The starting design is a nanobody directed at an anti-anti-sigma factor from Marinobacter.

Target sequence: MNSVADFDNDTGCLSFRGELTIYEANAASEHLCQAFASGGLRSVDLGGVTELDTAGLQILLLARRLEVSGSQTVALVNHSEAVREVFELAELEGQP

Starting design: QVQLVESGGGLVQAGGSLRLSCAASGSDFIIYLAGWYRQAPGKQRELVAVIMSATTEAYADSVEGRSTISSDNAKNTVYLQLSSLKPEDTAVYYCNAILLSIRNPLDPDKYWGQGTQVTVSS

This is the structural model for those sequences.
């Protein structure tokens, strides 16, 4: 397993580390879904992400559309260089 | 135009079961994530269960072990099976879906249904 995800219940932060690609997609989805279902998910930290492909990108774009209790959304934070390069290529800089 | 229509709610005795359905009308999309939420009187809407990519599910602690979420992508329908129902499960249940457009898969759209009432009597 080339990626590790940790969820901090105190801050509501889900951190991904390592590769976030098609090979990790099922595991990453499970971590995201579990953190989301807990009700406490607030942000996804991407500082440890070393590689991102289209499958990983779709997971991240999904994450920022999630609605937690009270109509709060989930923020993507701390983009690593690898993540920034993919967002720039896809012209996804800036958010609505 | 996409619409989500929930069905399957109703009155049930404690210990009973219900199957909720959420049908998405329309074409040219796939369901990337769908979820069931509920809102009891005087409370905030809360997540009950979520399914992502048709194969990955997660559940709120309050219903874990008592619920199953599933999807049928050929019918654009998501299901929530509730069992061992308790009076505290009484709420309006809402379907939420995040759809990926075939034409613009990097810009997912989020949709809500109008809700279906579930009432659990003791």
């Amino acid at each position: 397993m080339n990626s590790v995800a940790d969820f901090d219940n105190d801050t509501g932060c889900l951190s991904f580390r390592g590769e976030l690609t098609i090979y990790e997609a099922n595991a990453a989805s499970e971590h995201l879904c579990q953190a989301f279902a807990s009700g406490g998910l607030r942000s996804v930290d991407l500082g440890g992400v070393t590689e991102l492909d289209t499958a990983g990108l779709q997971i991240l774009l999904l994450a920022r559309r999630l609605e937690v209790s009270g109509s709060q959304t989930v923020a993507l934070v701390n983009h690593s260089e690898a993540v920034r390069e993919v967002f720039e290529l896809a012209e996804l800089e800036g958010q609505p | 135009q996409v619409q989500l229509v929930e069905s399957g709610g109703g009155l049930v005795q404690a210990g009973g079961s219900l199957r909720l359905s959420c049908a998405a009308s329309g074409s040219d999309f796939i369901i990337y994530l769908a979820g069931w939420y509920r809102q009891a009187p005087g409370k905030q809407r809360e997540l009950v269960a979520v399914i992502m990519s048709a194969t990955t599910e997660a559940y709120a602690d309050s219903v874990e072990g008592r619920s199953t979420i599933s999807s049928d992508n050929a019918k654009n329908t998501v299901y929530l099976q509730l069992s061992s129902l308790k009076p505290e499960d009484t709420a309006v249940y809402y379907c939420n879906a995040i759809l990926l457009s075939i034409r613009n898969p990097l810009d997912p759209d989020k949709y809500w249904g109008q809700g279906t009432q579930v009432t659990v009597s003791s």

All structures and outcomes here are computed rather than measured, with each effect judged from a predicted interface. Residues are numbered sequentially along each chain, not by an antibody scheme.

The binder lies across a largely helical surface. Its CDR2 residues V50, M52, T56 and A58, with framework L47, cover the target helix from S29 to A37. Binder Y32 and L33 in CDR1 and I98 in CDR3 gather around target L62, while binder L106 reaches target L57 and L61. At a charged edge, binder D107 pairs with target R65, and binder R45 and K110 pair with target E67.

## Trial 1: Y59→L

The mutation under evaluation is Y59→L, and the variant is predicted to bind about as tightly as the starting design. Either side chain at this CDR2 position only grazes target A37, so the ring appears dispensable. Binder Y32 gains a hydrogen bond to the backbone of target Q58, without evident benefit. Y59 stays.

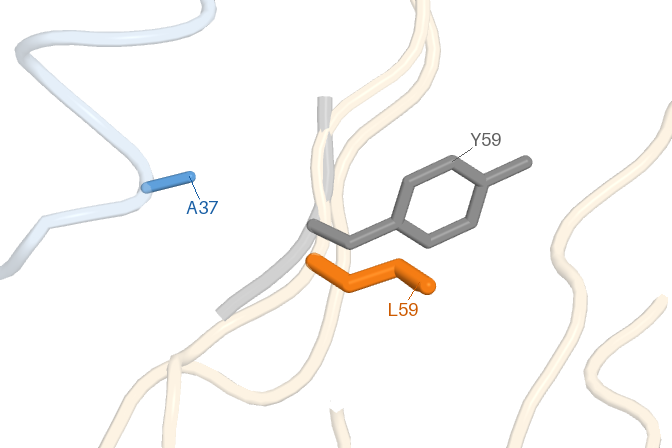
Y59→L beside target A37, with the old side chain in gray, the new one in orange and the target in blue. These views use one predicted model apiece and draw its polar contacts as dashes; some don't hold up in repeat predictions, and the text doesn't count them.

## Trial 2: L106→F

L106→F is expected to leave the binder about as able to bind the target. In CDR3, phenylalanine rests against target L57 and L61 just as leucine does. The larger hydrophobic group finds no new partner, and the mutation is not kept.

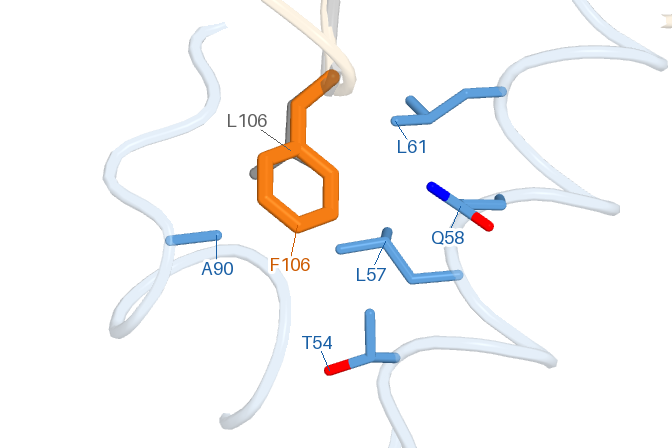
L106→F with target T54, L57, Q58, L61 and A90.

## Trial 3: Y32→H and A58→P

If the binder undergoes Y32→H and A58→P, the complex is predicted to form about as readily. Histidine preserves the CDR1 contact with target L62. Proline gives up alanine's contacts with target C33 and Q34, but neighboring binder Y59 settles against both and against target A37, possibly compensating. Neither mutation is carried forward.

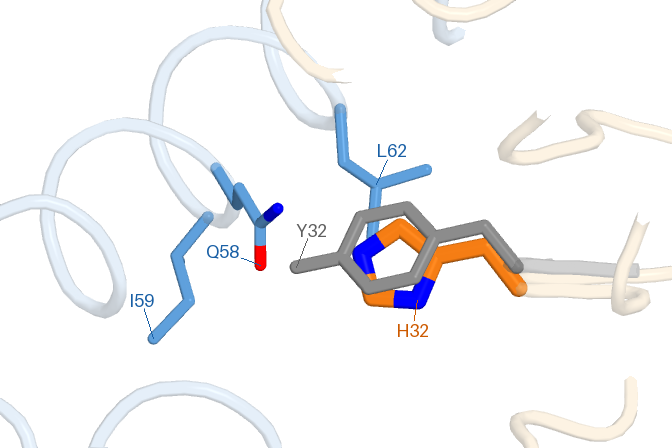
Y32→H with target Q58, I59 and L62.

## Trial 4: T56→I

When T56→I is introduced, the modelled complex is far tighter. This CDR2 position keeps its contacts with target E30 and C33 and adds S29. Replacing threonine's hydroxyl with a larger hydrocarbon branch probably covers the helix better and avoids burying a polar group. The variant becomes the best design so far.

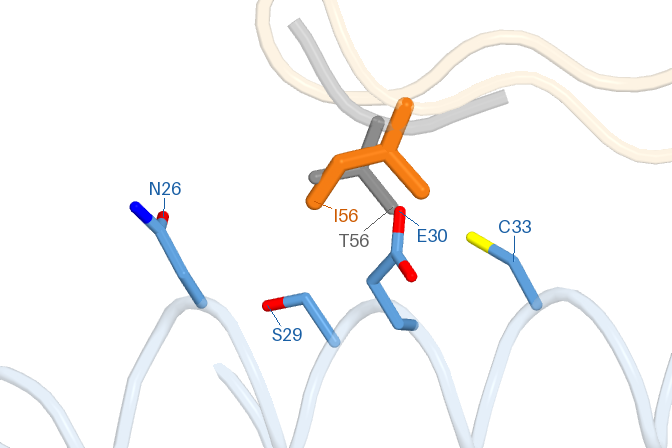
T56→I with target N26, S29, E30 and C33.

## Trial 5: P105→Y and K110→R

With P105→Y and K110→R, both in CDR3, affinity is expected to decrease. Tyrosine lies against target T54 and Q58, where proline only brushes Q58. Arginine retains the hydrogen bond to the backbone of target R65 but loses the salt bridge to E67, and binder Y37 loses its bond to that glutamate's backbone. These losses may outweigh the added packing, though neither mutation is isolated. Both are dropped.

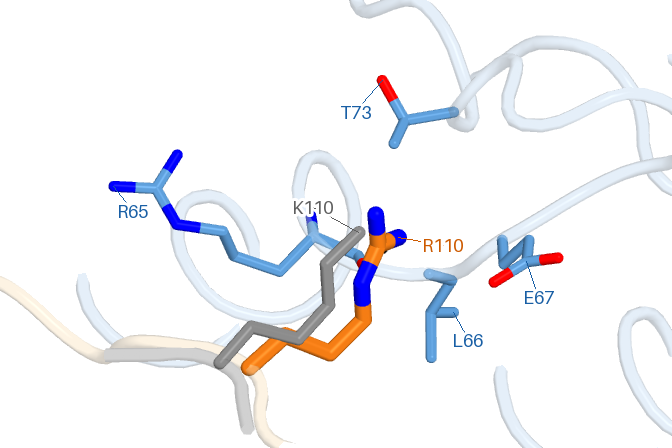
K110→R with target R65, L66, E67 and T73.

## Trial 6: P105→L

Here the mutation is P105→L, and its computed binding roughly matches that of the best design so far. Leucine, like proline, scarcely reaches target Q58, so its hydrophobic surface seems to go unused. Binder P108 slips off target L61 at no apparent cost. Proline stays at 105.

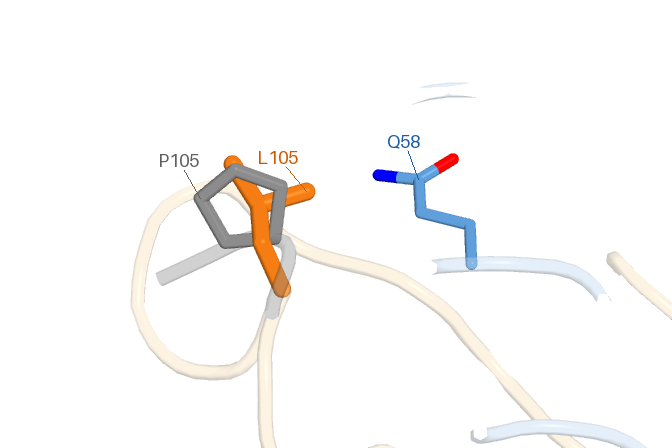
P105→L beside target Q58.

## Trial 7: Y59→H and D107→F

Y59→H with D107→F is predicted to leave the binder less able to bind. Histidine remains at the fringe, near target A37. In CDR3, phenylalanine exchanges the salt bridge with target R65 for contact with Q95, and binder P108 loses target L61. Removing an acid beside an arginine could be costly, but the histidine may share responsibility. The pair is set aside.

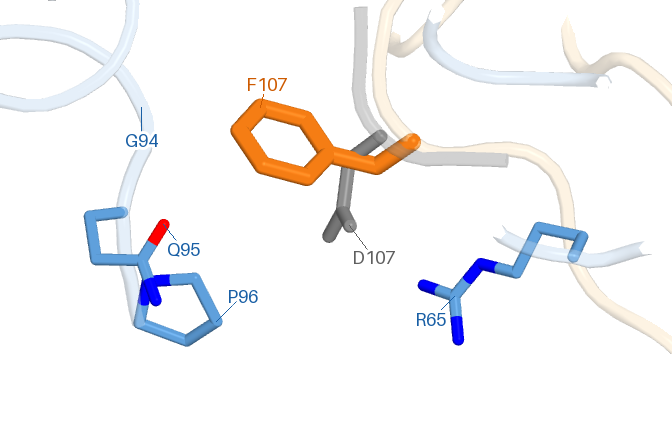
D107→F with target R65, G94, Q95 and P96.

## Trial 8: I56→Y and P108→D

If the binder takes on I56→Y and P108→D, the complex is expected to form far less readily. Tyrosine hydrogen-bonds to target N26 but leaves C33. In CDR3, aspartate forms a salt bridge with target R65, replacing proline's backbone hydrogen bond to it and contact with L61. Binder D107 loses its own bridge, and binder L106 also loses target L61. The new polar contacts seem poor substitutes for hydrophobic packing, and neither mutation is kept.

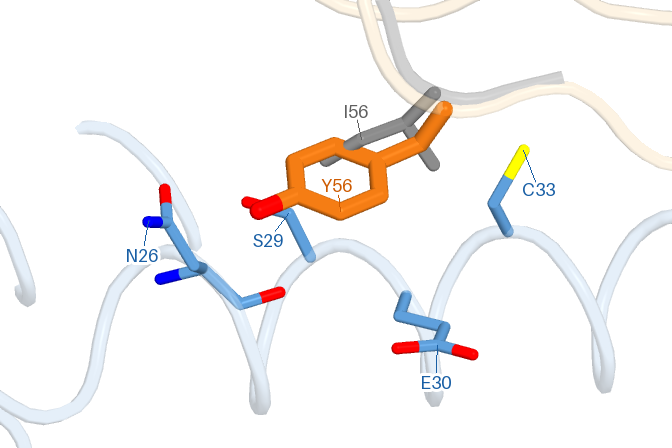
I56→Y with target N26, S29, E30 and C33.

## Trial 9: L33→R and A58→Y

When L33→R and A58→Y are introduced, the predicted complex is far weaker. Beforehand, binder L33 sits against target L62 and L66, and binder A58 against target C33 and Q34. The variant cannot be placed reliably, so its contacts are unknown. A charge among leucines or a large ring in alanine's space could each disrupt the fit. Both are discarded.

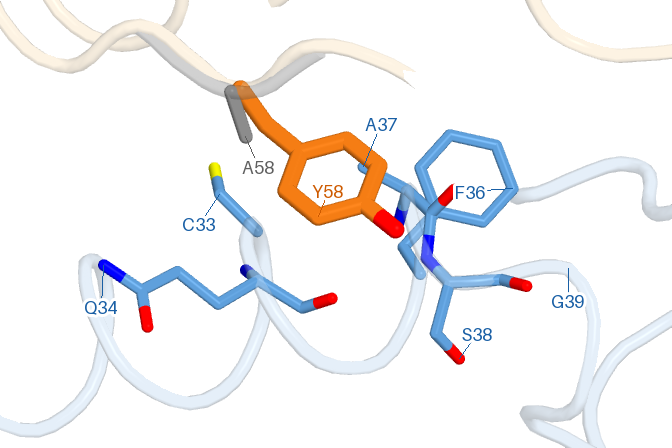
A58→Y, laid onto the earlier design's pose, with target C33, Q34, F36 and A37.

## Trial 10: V50→Y

In the event of V50→Y, affinity is predicted to fall sharply. Valine in CDR2 meets target F36, a small hydrophobic group against an aromatic ring. No dependable binding arrangement emerges for the variant, but a reasonable inference is that tyrosine is too large to let the surfaces close. V50 stays.

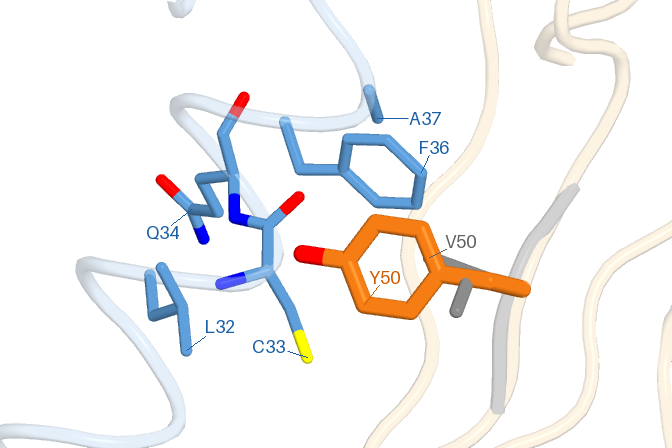
V50→Y, laid onto the earlier design's pose, with target L32, C33, Q34, F36 and A37.

## Trial 11: K110→Y

This trial evaluates K110→Y, which gives a far looser predicted binder than the best design so far. K110 both hydrogen-bonds to the backbone of target R65 and pairs with target E67, whereas tyrosine merely skims R65. Binder Y32 and I98 also lose their packing against target Q58 and R65, respectively. Together with trial 5, this suggests that the site suits lysine's shape as well as its charge. K110 is retained.

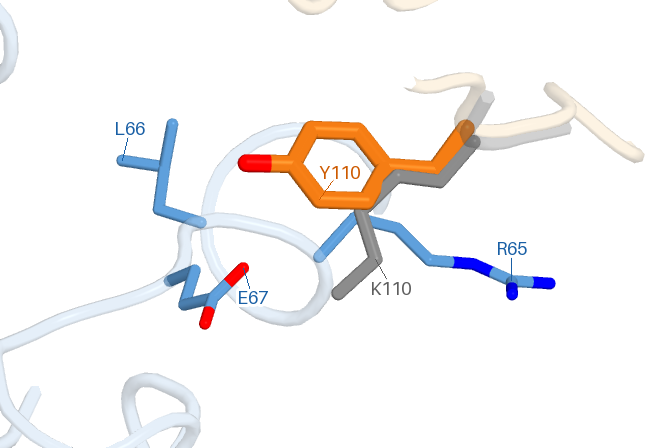
K110→Y with target R65, L66 and E67.

## Trial 12: Y59→I

Y59→I is expected to make the binder less able to bind. Position 59 still hardly meets target A37, but adjacent binder A58 loses contact with target Q34. Since leucine is tolerated here, isoleucine's branching next to the backbone may be what disturbs CDR2, although the two are tried on different designs. The mutation is dropped.

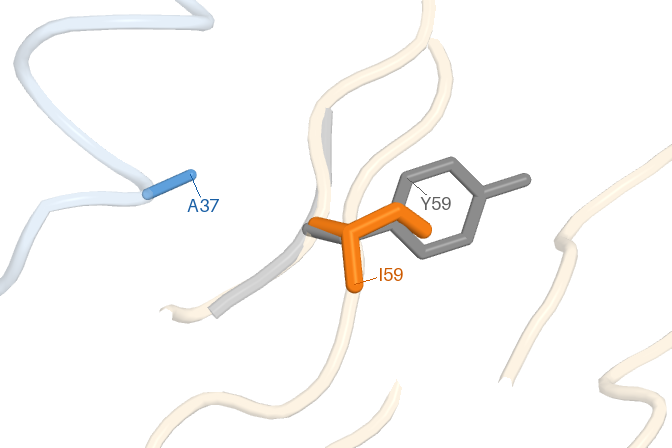
Y59→I beside target A37.

## Trial 13: I56→N and D107→Q

With I56→N and D107→Q, the complex is predicted to form less readily. Asparagine gains a hydrogen bond to target N26 and keeps E30, but gives up S29 and C33. Glutamine loses the salt bridge to target R65 and finds no stable partner. The result fits a preference for aliphatic packing at 56, without separating the two effects. Neither mutation goes forward.

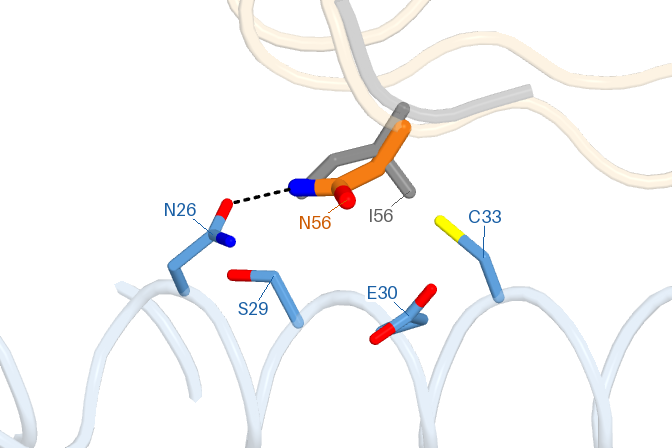
I56→N with target N26, S29, E30 and C33.

## Trial 14: Y32→W and L106→Y

When Y32→W and L106→Y are introduced, the computed complex is weaker. Tryptophan still lies against target Q58 and L62 but lacks tyrosine's hydrogen bond to the backbone of target I59. Binder Y106 keeps target L57 and L61. As phenylalanine is tolerated at 106, the cost may come from the extra hydroxyl there or from the bulk at 32. Both are set aside.

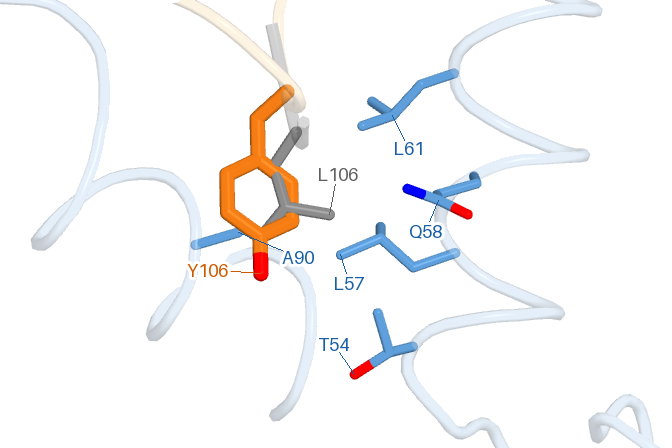
L106→Y with target T54, L57, Q58, L61 and A90.

## Trial 15: Y32→E and D109→E

With Y32→E and D109→E, affinity is expected to increase. Binder E32 keeps only target L62, and CDR3 position 109 has no lasting target contact before or after. Elsewhere, binder Y37 trades its hydrogen bond to target E67 for packing against F36. Binder V50 and L100 gain target C33 and Q58, respectively, while binder L33 loses target L62. The interface may be settling into a better fit, though neither mutation can be credited alone. Both enter the best design so far.

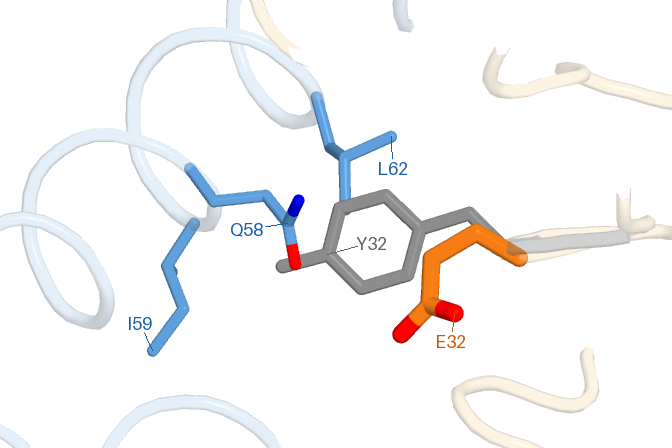
Y32→E with target Q58, I59 and L62.

## Trial 16: L99→T

The mutation evaluated is L99→T, and the result is a tighter predicted binder than the best design so far. Neither side chain at this CDR3 position makes steady contact with the target, and binder D107 loses its salt bridge to target R65. The contacts do not explain the gain, which might reflect loop shape. T99 is carried forward.

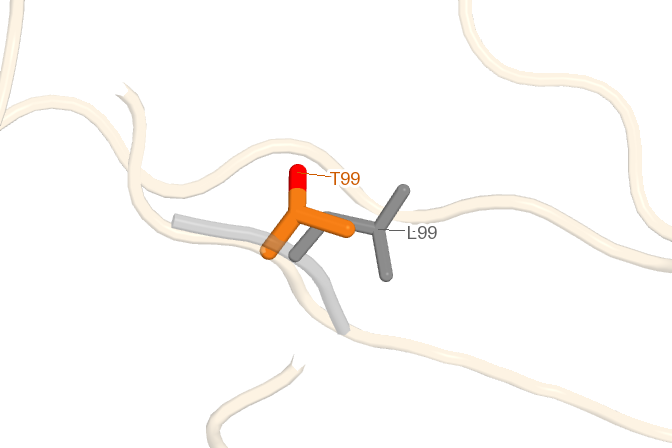
L99→T, with no target residue close enough to be drawn.

## Trial 17: A34→M

A34→M is predicted to leave the binder less able to bind. This CDR1 position engages the target in neither form, so the larger side chain probably acts by shifting its neighbors. Binder Y37, M52 and P108 lose packing against target F36, I59 and L62, respectively. Restored polar bonds to target R65 and E67, and a new contact between binder I98 and target L66, apparently fail to compensate. A34 stays.

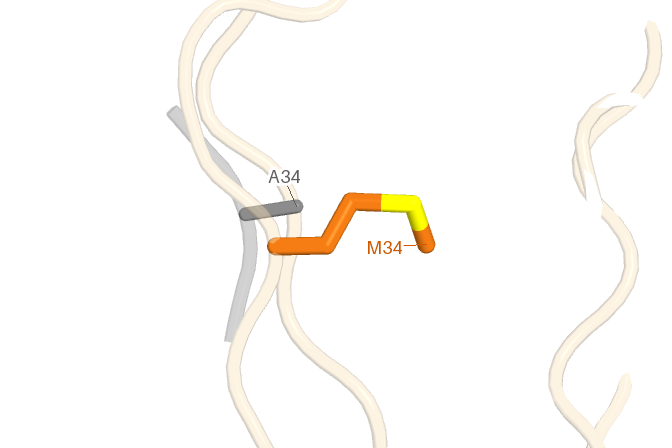
A34→M, with no target residue near enough to show.

## Trial 18: L106→V

If the binder undergoes L106→V, the complex is expected to form about as readily. Leucine reaches target L57, L61 and A90, while the shorter valine only brushes L61. Gains elsewhere may offset this: binder I56 meets target N26, binder L100 meets target L62, and binder D107 pairs again with target R65. Leucine is retained.

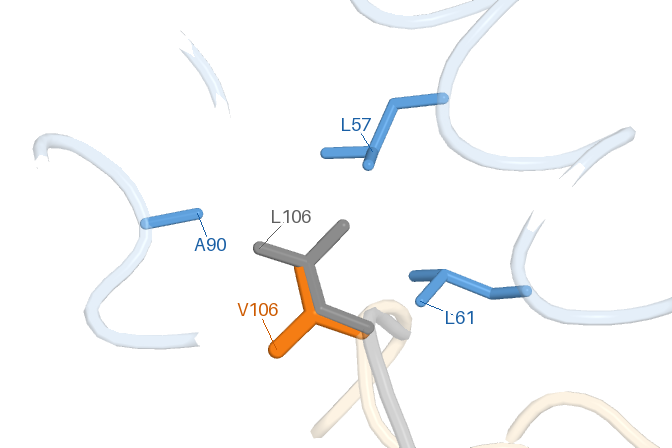
L106→V with target L57, L61 and A90.

## Trial 19: P105→L

When P105→L is introduced again, now alongside E32, T99 and E109, the modelled complex is about as tight as before. A backbone hydrogen bond to target Q58 replaces proline's glancing contact. Leucine has the backbone NH that proline lacks, but the new bond brings no clear advantage, and the mutation is not kept.

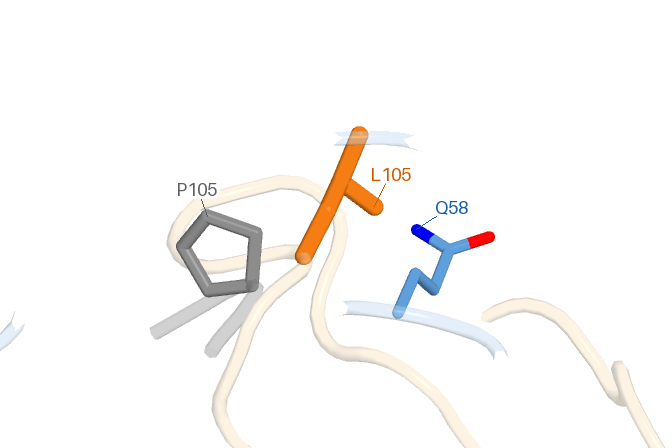
P105→L beside target Q58.

## The final design and what the target favors

The best design overall comes from trial 16. It carries Y32→E, T56→I, L99→T and D109→E, and is predicted to bind far better than the start, with a confidently modelled interface.

Final design: QVQLVESGGGLVQAGGSLRLSCAASGSDFIIELAGWYRQAPGKQRELVAVIMSATIEAYADSVEGRSTISSDNAKNTVYLQLSSLKPEDTAVYYCNAITLSIRNPLDPEKYWGQGTQVTVSS

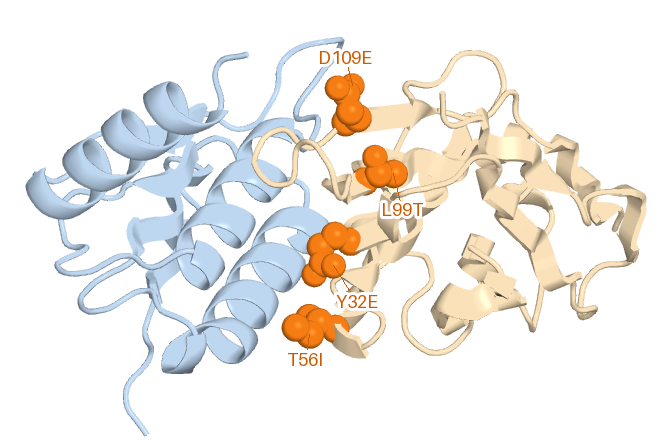
The whole final complex, with the target in pale blue, the binder in pale orange and the side chains that differ from the start as orange spheres.

The predictions favor closely fitted hydrophobic side chains over the target's helices. Binder L47, V50, M52, I56 and A58, joined by Y37, cover the surface around target C33 and F36. Isoleucine at 56 gives the largest single gain, and position 50 appears to need something compact. Binder L33, I98, L106 and P108 cover the leucine-rich patch around target L61 and L62.

At the charged edge, the predictions favor lysine at 110, which engages target E67 along with binder R45 and W112. The salt bridge from binder D107 to target R65 looks optional, since the final design lacks it, although both paired trials that replace this aspartate fare worse.

There is some latitude at the margins, where leucine at 59 or 105 and phenylalanine or valine at 106 change little. Position 32 need not be aromatic, as glutamate there is favored together with E109. Residues with no direct contact also matter, with threonine preferred to leucine at 99 and alanine to methionine at 34.

The predictions argue most clearly against tyrosine at 50 or 110, and also against isoleucine at 59. Evidence from paired mutations adds caution about charges at 33 or 108, a large ring at 58, arginine at 110, and giving up packing against target C33 for a hydrogen bond to target N26.